Student: The site on the transcriptional regulator MntR mixes greasy helical surfaces with charged side chains and a partly polar loop. How can a 65-residue minibinder cover the first while satisfying the rest?

Target: MGLSQSVEDYLKAIYVLHTEGDKATTTNIANALDVSSASVTNMLKRLAKMNLLEYESYKGAKLTSAGNKIALEILRHHRLLELYLKEIMGYSWDEVHDEAEKLEHHISEQFEDRIAELLNNPTYDPHGDPIPSKDGVMPRMAHLSISEAEENVRYIIGRVKDQDPELLRYLEKIGVLPGVKIEVTEKAPFNGPVKIRLENDIEQMLGQAVASEVYLIEAEK

Starting binder: MSEVQRRHNREVGTGNRDAQVLVWLFDRLLKRGHNRDSKDMQYFLMLARLVHRPSYDFMVRELAR

Predicted complex (target, then binder):
């Protein structure tokens, strides 16, 4: 039995809000899905009746085990499609999200399996977000931002949280991409900009708004 | 709906959801200027053949025009 696209979009959005440390309030869900708060309220009541989530007015929505499983299945479709579009179809990393959103509800398990095989069973998408396994296991997600990084420690850029196309194009222009080696060389006082060193001794200055959206993993020793 | 999608649907039908996704992707590759010699098109055709053979056959014929 297939669930509606709206049901799947809501469950995915709630899951993603939680993994990013946000509460799944009516306001946050409405903003994530670009729909009215009234529509969100009505859908949350429906999803609660379906036993896919529980809702508390000041804590927001919380997925049940069943809701979580559905969210992870759709998220896997989305992130595999993003990587396929980037690696095989020639899309840029700022273009893949909107296209994947159009396709994720319409592919079969067979289609997904073939994409995963062609991509050599990837664990991370173009933005560095983890791709859930078929068993619902989420790979480790990078949580240390550039703004929080220790000075003069070597890291690797792991993921970008905010997927605004203009931000992604800017990050690409300055070489701040997943997999790139990075070191924070200086943090200006008073929440000032962060100076970073990239590969080939290229230096950049990042404002805190940008530095807080880019997450790092430890470099191998 | 693009002309290639309409031709696909007339020849292959509309009842397979994977086929609809495949022809949508095929149309995007064509609009980006890819042809049968393009690496991206060749990789895509590998997927199409495995997922829905009648759509793949249509696409091979379409690219031969």
């Amino acid at each position: 039995m297939g669930l509606s696209q709206s049901v799947e979009d809501y469950l995915k959005a709630i899951y993603v809000l939680h993994t990013e440390g946000d509460k799944a309030t009516t306001t946050n869900i409405a903003n994530a899905l670009d729909v009215s708060s009234a529509s969100v309220t009505n859908m949350l009541k429906r999803l609660a009746k379906m036993n896919l989530l529980e809702y508390e007015s000041y804590k927001g929505a919380k997925l049940t085990s069943a809701g979580n499983k559905i969210a992870l299945e759709i998220l896997r479709h989305h992130r595999l499609l993003e990587l396929y579009l980037k690696e095989i179809m020639g899309y840029s990393w700022d273009e893949v999200h909107d296209e994947a959103e159009k396709l994720e509800h319409h592919i079969s398990e067979q289609f997904e399996d073939r994409i995963a095989e062609l991509l050599n069973n990837p664990t991370y998408d173009p933005h560095g977000d983890p791709i859930p396994s078929k068993d619902g296991v989420m790979p480790r997600m990078a949580h240390l931002s550039i703004s929080e990084a220790e000075e003069n420690v070597r890291y690797i850029i792991g993921r970008v949280k905010d997927q605004d196309p203009e931000l992604l194009r800017y990050l690409e222009k300055i070489g701040v991409l997943p997999g790139v080696k990075i070191e924070v060389t200086e943090k200006a006082p008073f929440n000032g900009p962060v100076k970073i060193r990239l590969e080939n001794d290229i230096e950049q200055m990042l404002g805190q708004a940008v530095a807080s959206e880019v997450y790092l993993i430890e470099a191998e020793k | 709906m693009s002309e290639v999608q309409r031709r696909h649907n007339r020849e292959v039908g509309t009842g397979n959801r994977d086929a609809q996704v495949l022809v949508w992707l095929f149309d995007r590759l064509l609009k980006r200027g890819h042809n049968r010699d393009s690496k991206d098109m060749q990789y895509f055709l590998m997927l199409a053949r495995l997922v829905h053979r009648p759509s793949y056959d249509f696409m091979v014929r379409e690219l031969a025009r």

Tutor: Compare each variant with the parent, the best design so far. All structures and outcomes here are computed, not measured.

Student: Y43G would impair recognition of the target. True?

Tutor: Not true; predicted recognition improves greatly, making this the parent. In binder helix 3, Tyr43 rests against target Ile88, which glycine only grazes. Binder Asp40 shifts from target Ile88 to Met89, so removing the ring may let the helix settle differently.

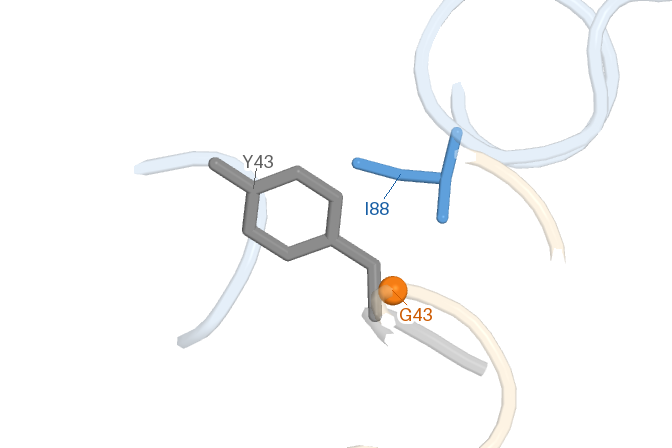
Y43G beside target Ile88, with the old side chain gray, the new one orange and target residues blue. Dashes in these pictures mark polar contacts in a single prediction; the text counts only contacts that most of the models share.

Student: How does M46G affect the bound state?

Tutor: It is predicted to destabilise it. Met46, in binder helix 3, meets target Leu118, while glycine has no lasting contact and may also loosen the helix.

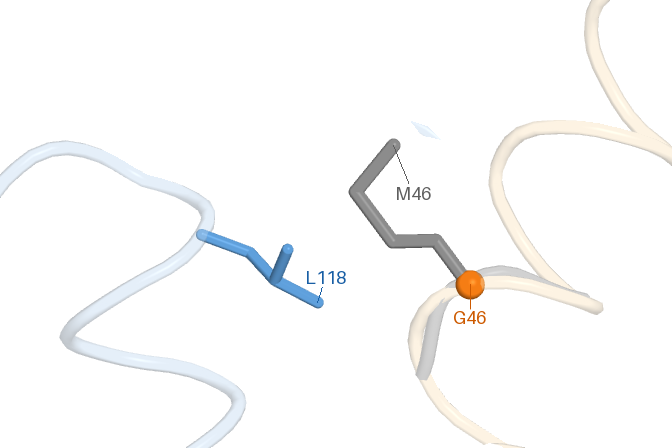
M46G beside target Leu118.

Student: Should L25I go into affinity maturation?

Tutor: No; it severely undermines predicted binding. Leu25, in binder helix 2, nestles against target Met89 and Leu103. With isoleucine, the binder cannot be placed reliably, so a misfit from branching nearer the backbone is only an inference.

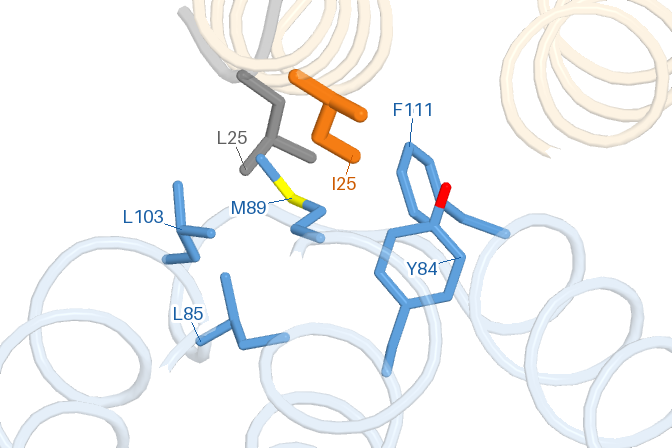
L25I among target Tyr84, Leu85, Met89, Leu103 and Phe111.

Student: Is the effect of R28Q on affinity positive, negative or null?

Tutor: Negative, as modelled. Arg28, in binder helix 2, forms a salt bridge with target Glu99, despite the target's positive Lys102 nearby. Neutral glutamine merely brushes target Tyr91, suggesting that the bridge outweighs the repulsion.

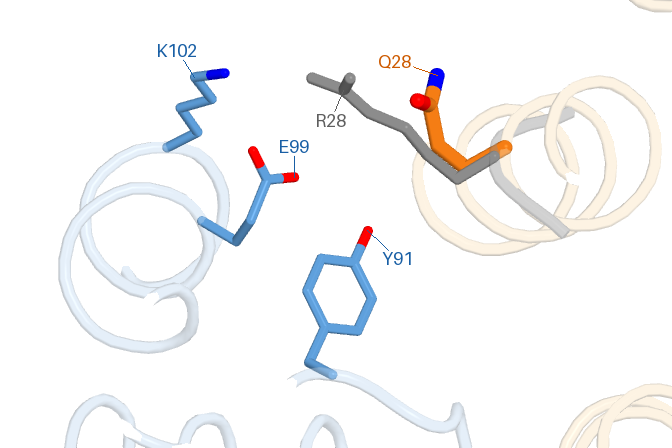
R28Q with target Tyr91, Glu99 and Lys102.

Student: Which way does binding move with R28H?

Tutor: Sharply downward, in the prediction. Histidine lies against target Tyr91 and hydrogen-bonds to it, apparently a poor trade for the salt bridge. Binder Leu25 also loses target Leu103, and binder Asp40 loses target Met89.

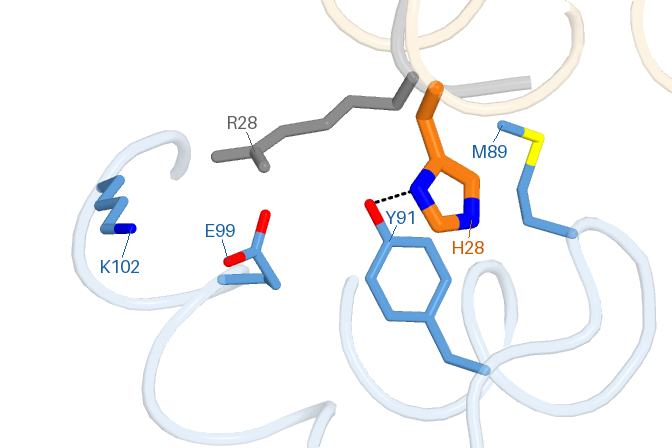
R28H with target Met89, Tyr91, Glu99 and Lys102.

Student: Rate R28E: helps, hurts or neutral?

Tutor: It hurts predicted binding badly. A negative charge now sits near target Glu99, presumably turning attraction into repulsion. The parent keeps Arg28.

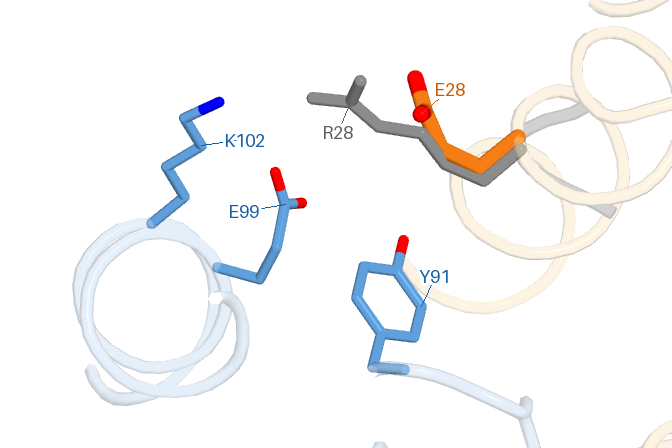
R28E with target Tyr91, Glu99 and Lys102.

Student: Is it true that L22Y would impair recognition?

Tutor: True; modelled recognition suffers greatly. Leu22, in binder helix 2, touches target Phe111. Tyrosine may be too bulky or polar there, but the variant gives no dependable bound arrangement to inspect.

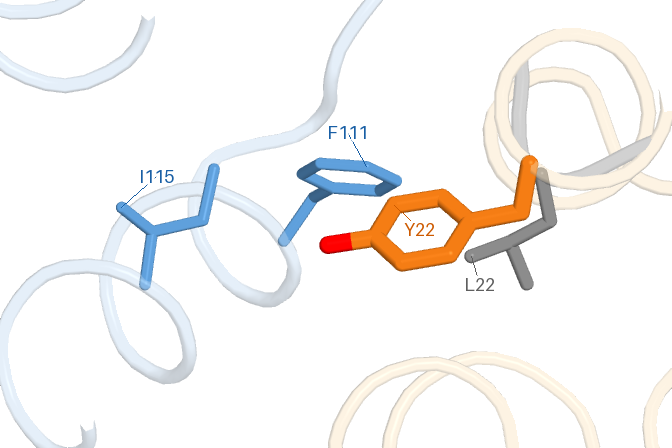
L22Y laid onto the parent's pose, with target Phe111 and Ile115.

Student: What does L50F do to the bound state?

Tutor: It strongly destabilises the predicted complex. At this position in binder helix 3, both side chains lean on target Arg114, and the variant even adds a backbone hydrogen bond to target Gln110. These contacts don't explain the loss.

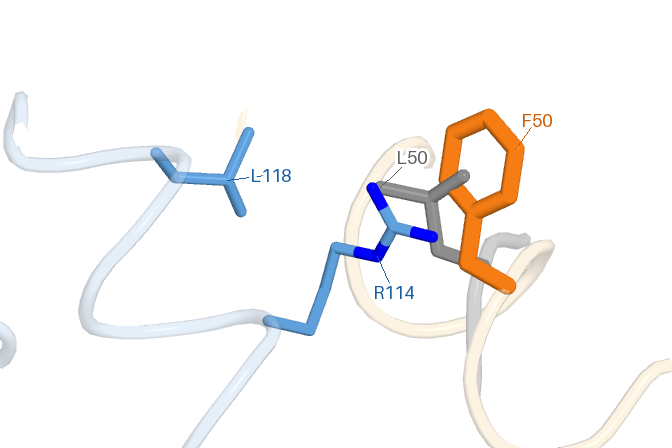
L50F with target Arg114 and Leu118.

Student: Does D18T belong in a maturation round?

Tutor: No; expected binding falls steeply. Asp18, in binder helix 2, hydrogen-bonds to the backbone and side chain of the target's loop residue Ser108 and touches target Phe111. Threonine leaves the binder's placement uncertain, perhaps because a hydroxyl cannot replace the carboxylate's grip.

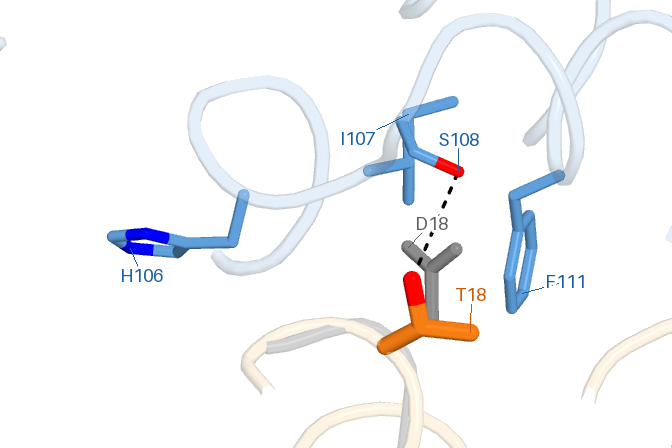
D18T with target His106, Ile107, Ser108 and Phe111.

Student: Is D40L positive, negative or null for affinity?

Tutor: Strongly negative, by prediction. Binder Asp40 contacts target Met89, whereas leucine meets Ile88 instead, and binder Trp24 loses target Lys102. The greasier residue may nudge the binder into a poorer fit.

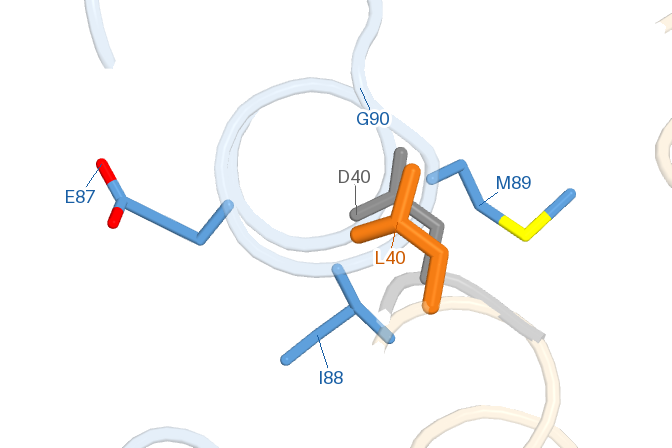
D40L with target Glu87, Ile88, Met89 and Gly90.

Student: In which direction does M46V take binding, if any?

Tutor: Upward: predicted binding improves, and this becomes the parent. Valine only skims target Leu118, where methionine makes fuller contact, so the contacts don't account for the gain. Given glycine's result, a compact hydrophobic group may be the useful compromise.

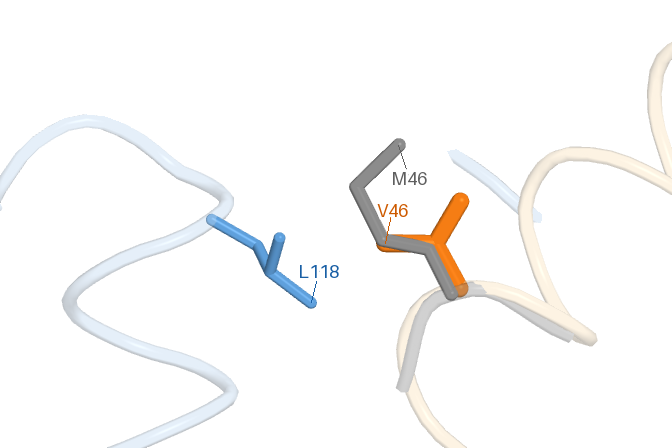
M46V beside target Leu118.

Student: Does D18S help, hurt or do neither?

Tutor: It greatly hurts computed binding. Serine still hydrogen-bonds to target Ser108, but loses the bond to its backbone and the contact with target Phe111. Aspartate's longer reach and paired oxygens probably suit this loop.

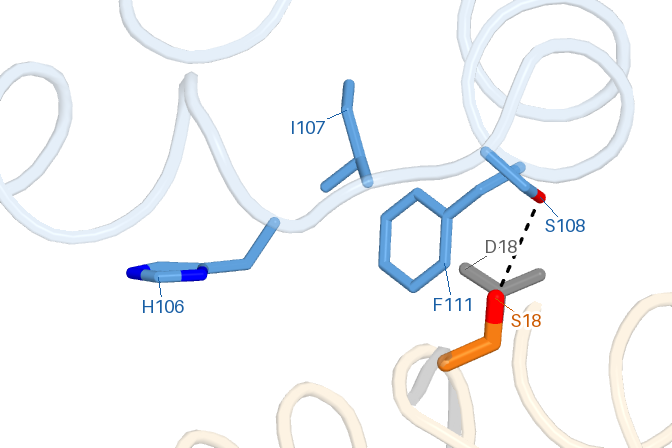
D18S with target His106, Ile107, Ser108 and Phe111.

Student: V21I would impair recognition. True?

Tutor: True, and the predicted loss is large. Val21, in binder helix 2, sits against target His106, Ile107 and Phe111. Isoleucine keeps these and adds target Leu103. Its extra carbon might crowd a snug space, though the contacts alone don't show that.

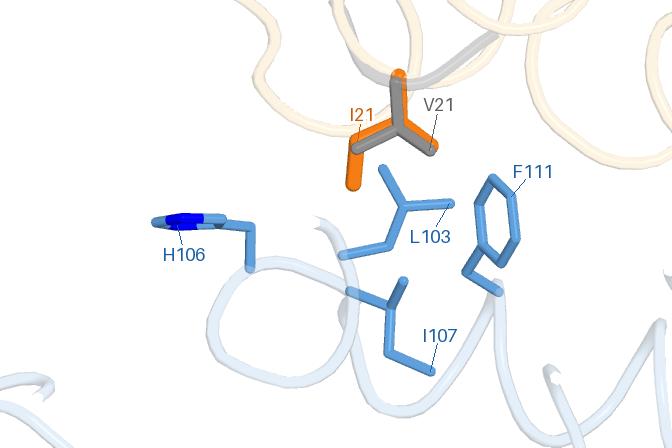
V21I among target Leu103, His106, Ile107 and Phe111.

Student: How would you characterise the impact of W24N on the bound state?

Tutor: The modelled complex is destabilised. Trp24, in binder helix 2, spreads across target Glu99, Lys102 and Leu103. Asparagine holds none of them steadily, probably because it is too short.

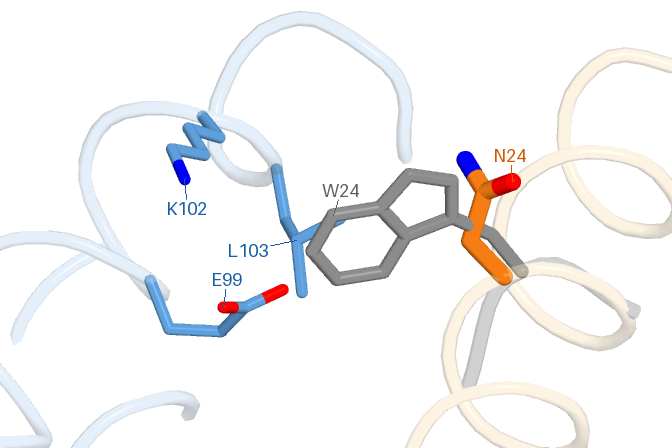
W24N with target Glu99, Lys102 and Leu103.

Student: Should W24Y go into affinity maturation?

Tutor: Yes; it boosts predicted binding and is carried forward. Tyrosine gives up target Lys102 but keeps a ring against Glu99 and Leu103, and adds a hydrogen bond to Glu99. A ring tipped with a hydroxyl plausibly suits this boundary between greasy and charged surfaces.

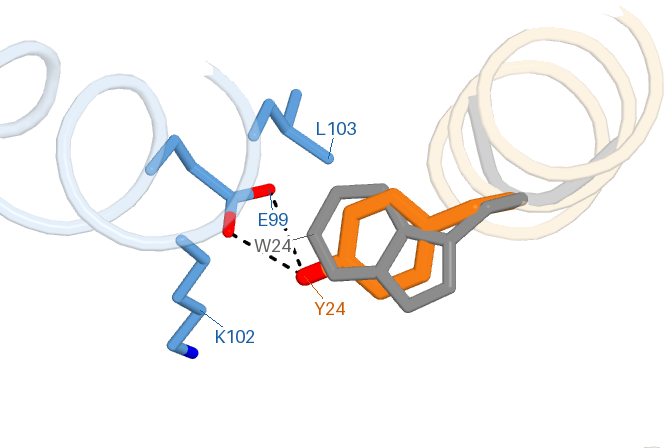
W24Y with target Glu99, Lys102 and Leu103.

Student: Which design ranks best overall?

Tutor: The one carrying Y43G, M46V and W24Y. It ranks far above the start, with a confidently predicted interface.

Its sequence: MSEVQRRHNREVGTGNRDAQVLVYLFDRLLKRGHNRDSKDMQGFLVLARLVHRPSYDFMVRELAR

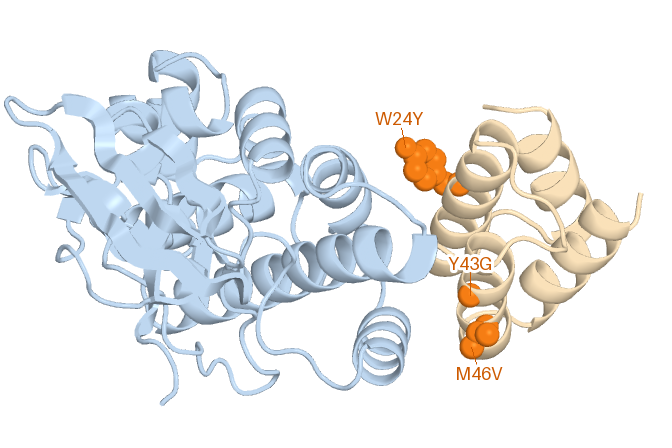
The whole final complex, with the target pale blue, the binder pale orange and side chains that differ from the start as orange spheres.

Student: So what does this target want from a binder?

Tutor: The predictions favor a closely fitted hydrophobic core. Binder Val21, Leu22 and Leu25 together cover target Phe111, Leu103 and Met89. Binder Leu29, Leu47, Leu50 and Val51 extend that surface, though of these only Leu50 is varied.

Around the core, they favor matched polar partners: binder Asp18 for target Ser108, and binder Tyr24 and positive Arg28 for target Glu99. Binder Arg17 bonds to the backbone of target His105, and binder Arg32 pairs with target Glu95, both untested by edits. On binder helix 3, the preferences are aspartate at 40, glycine over tyrosine at 43 and compact valine at 46.

They argue against isoleucine at binder positions 21 and 25, the aromatic replacements at 22 and 50, leucine at 40 and glycine at 46. They also disfavor giving up the carboxylate at 18, the ring at 24 or the salt bridge at 28.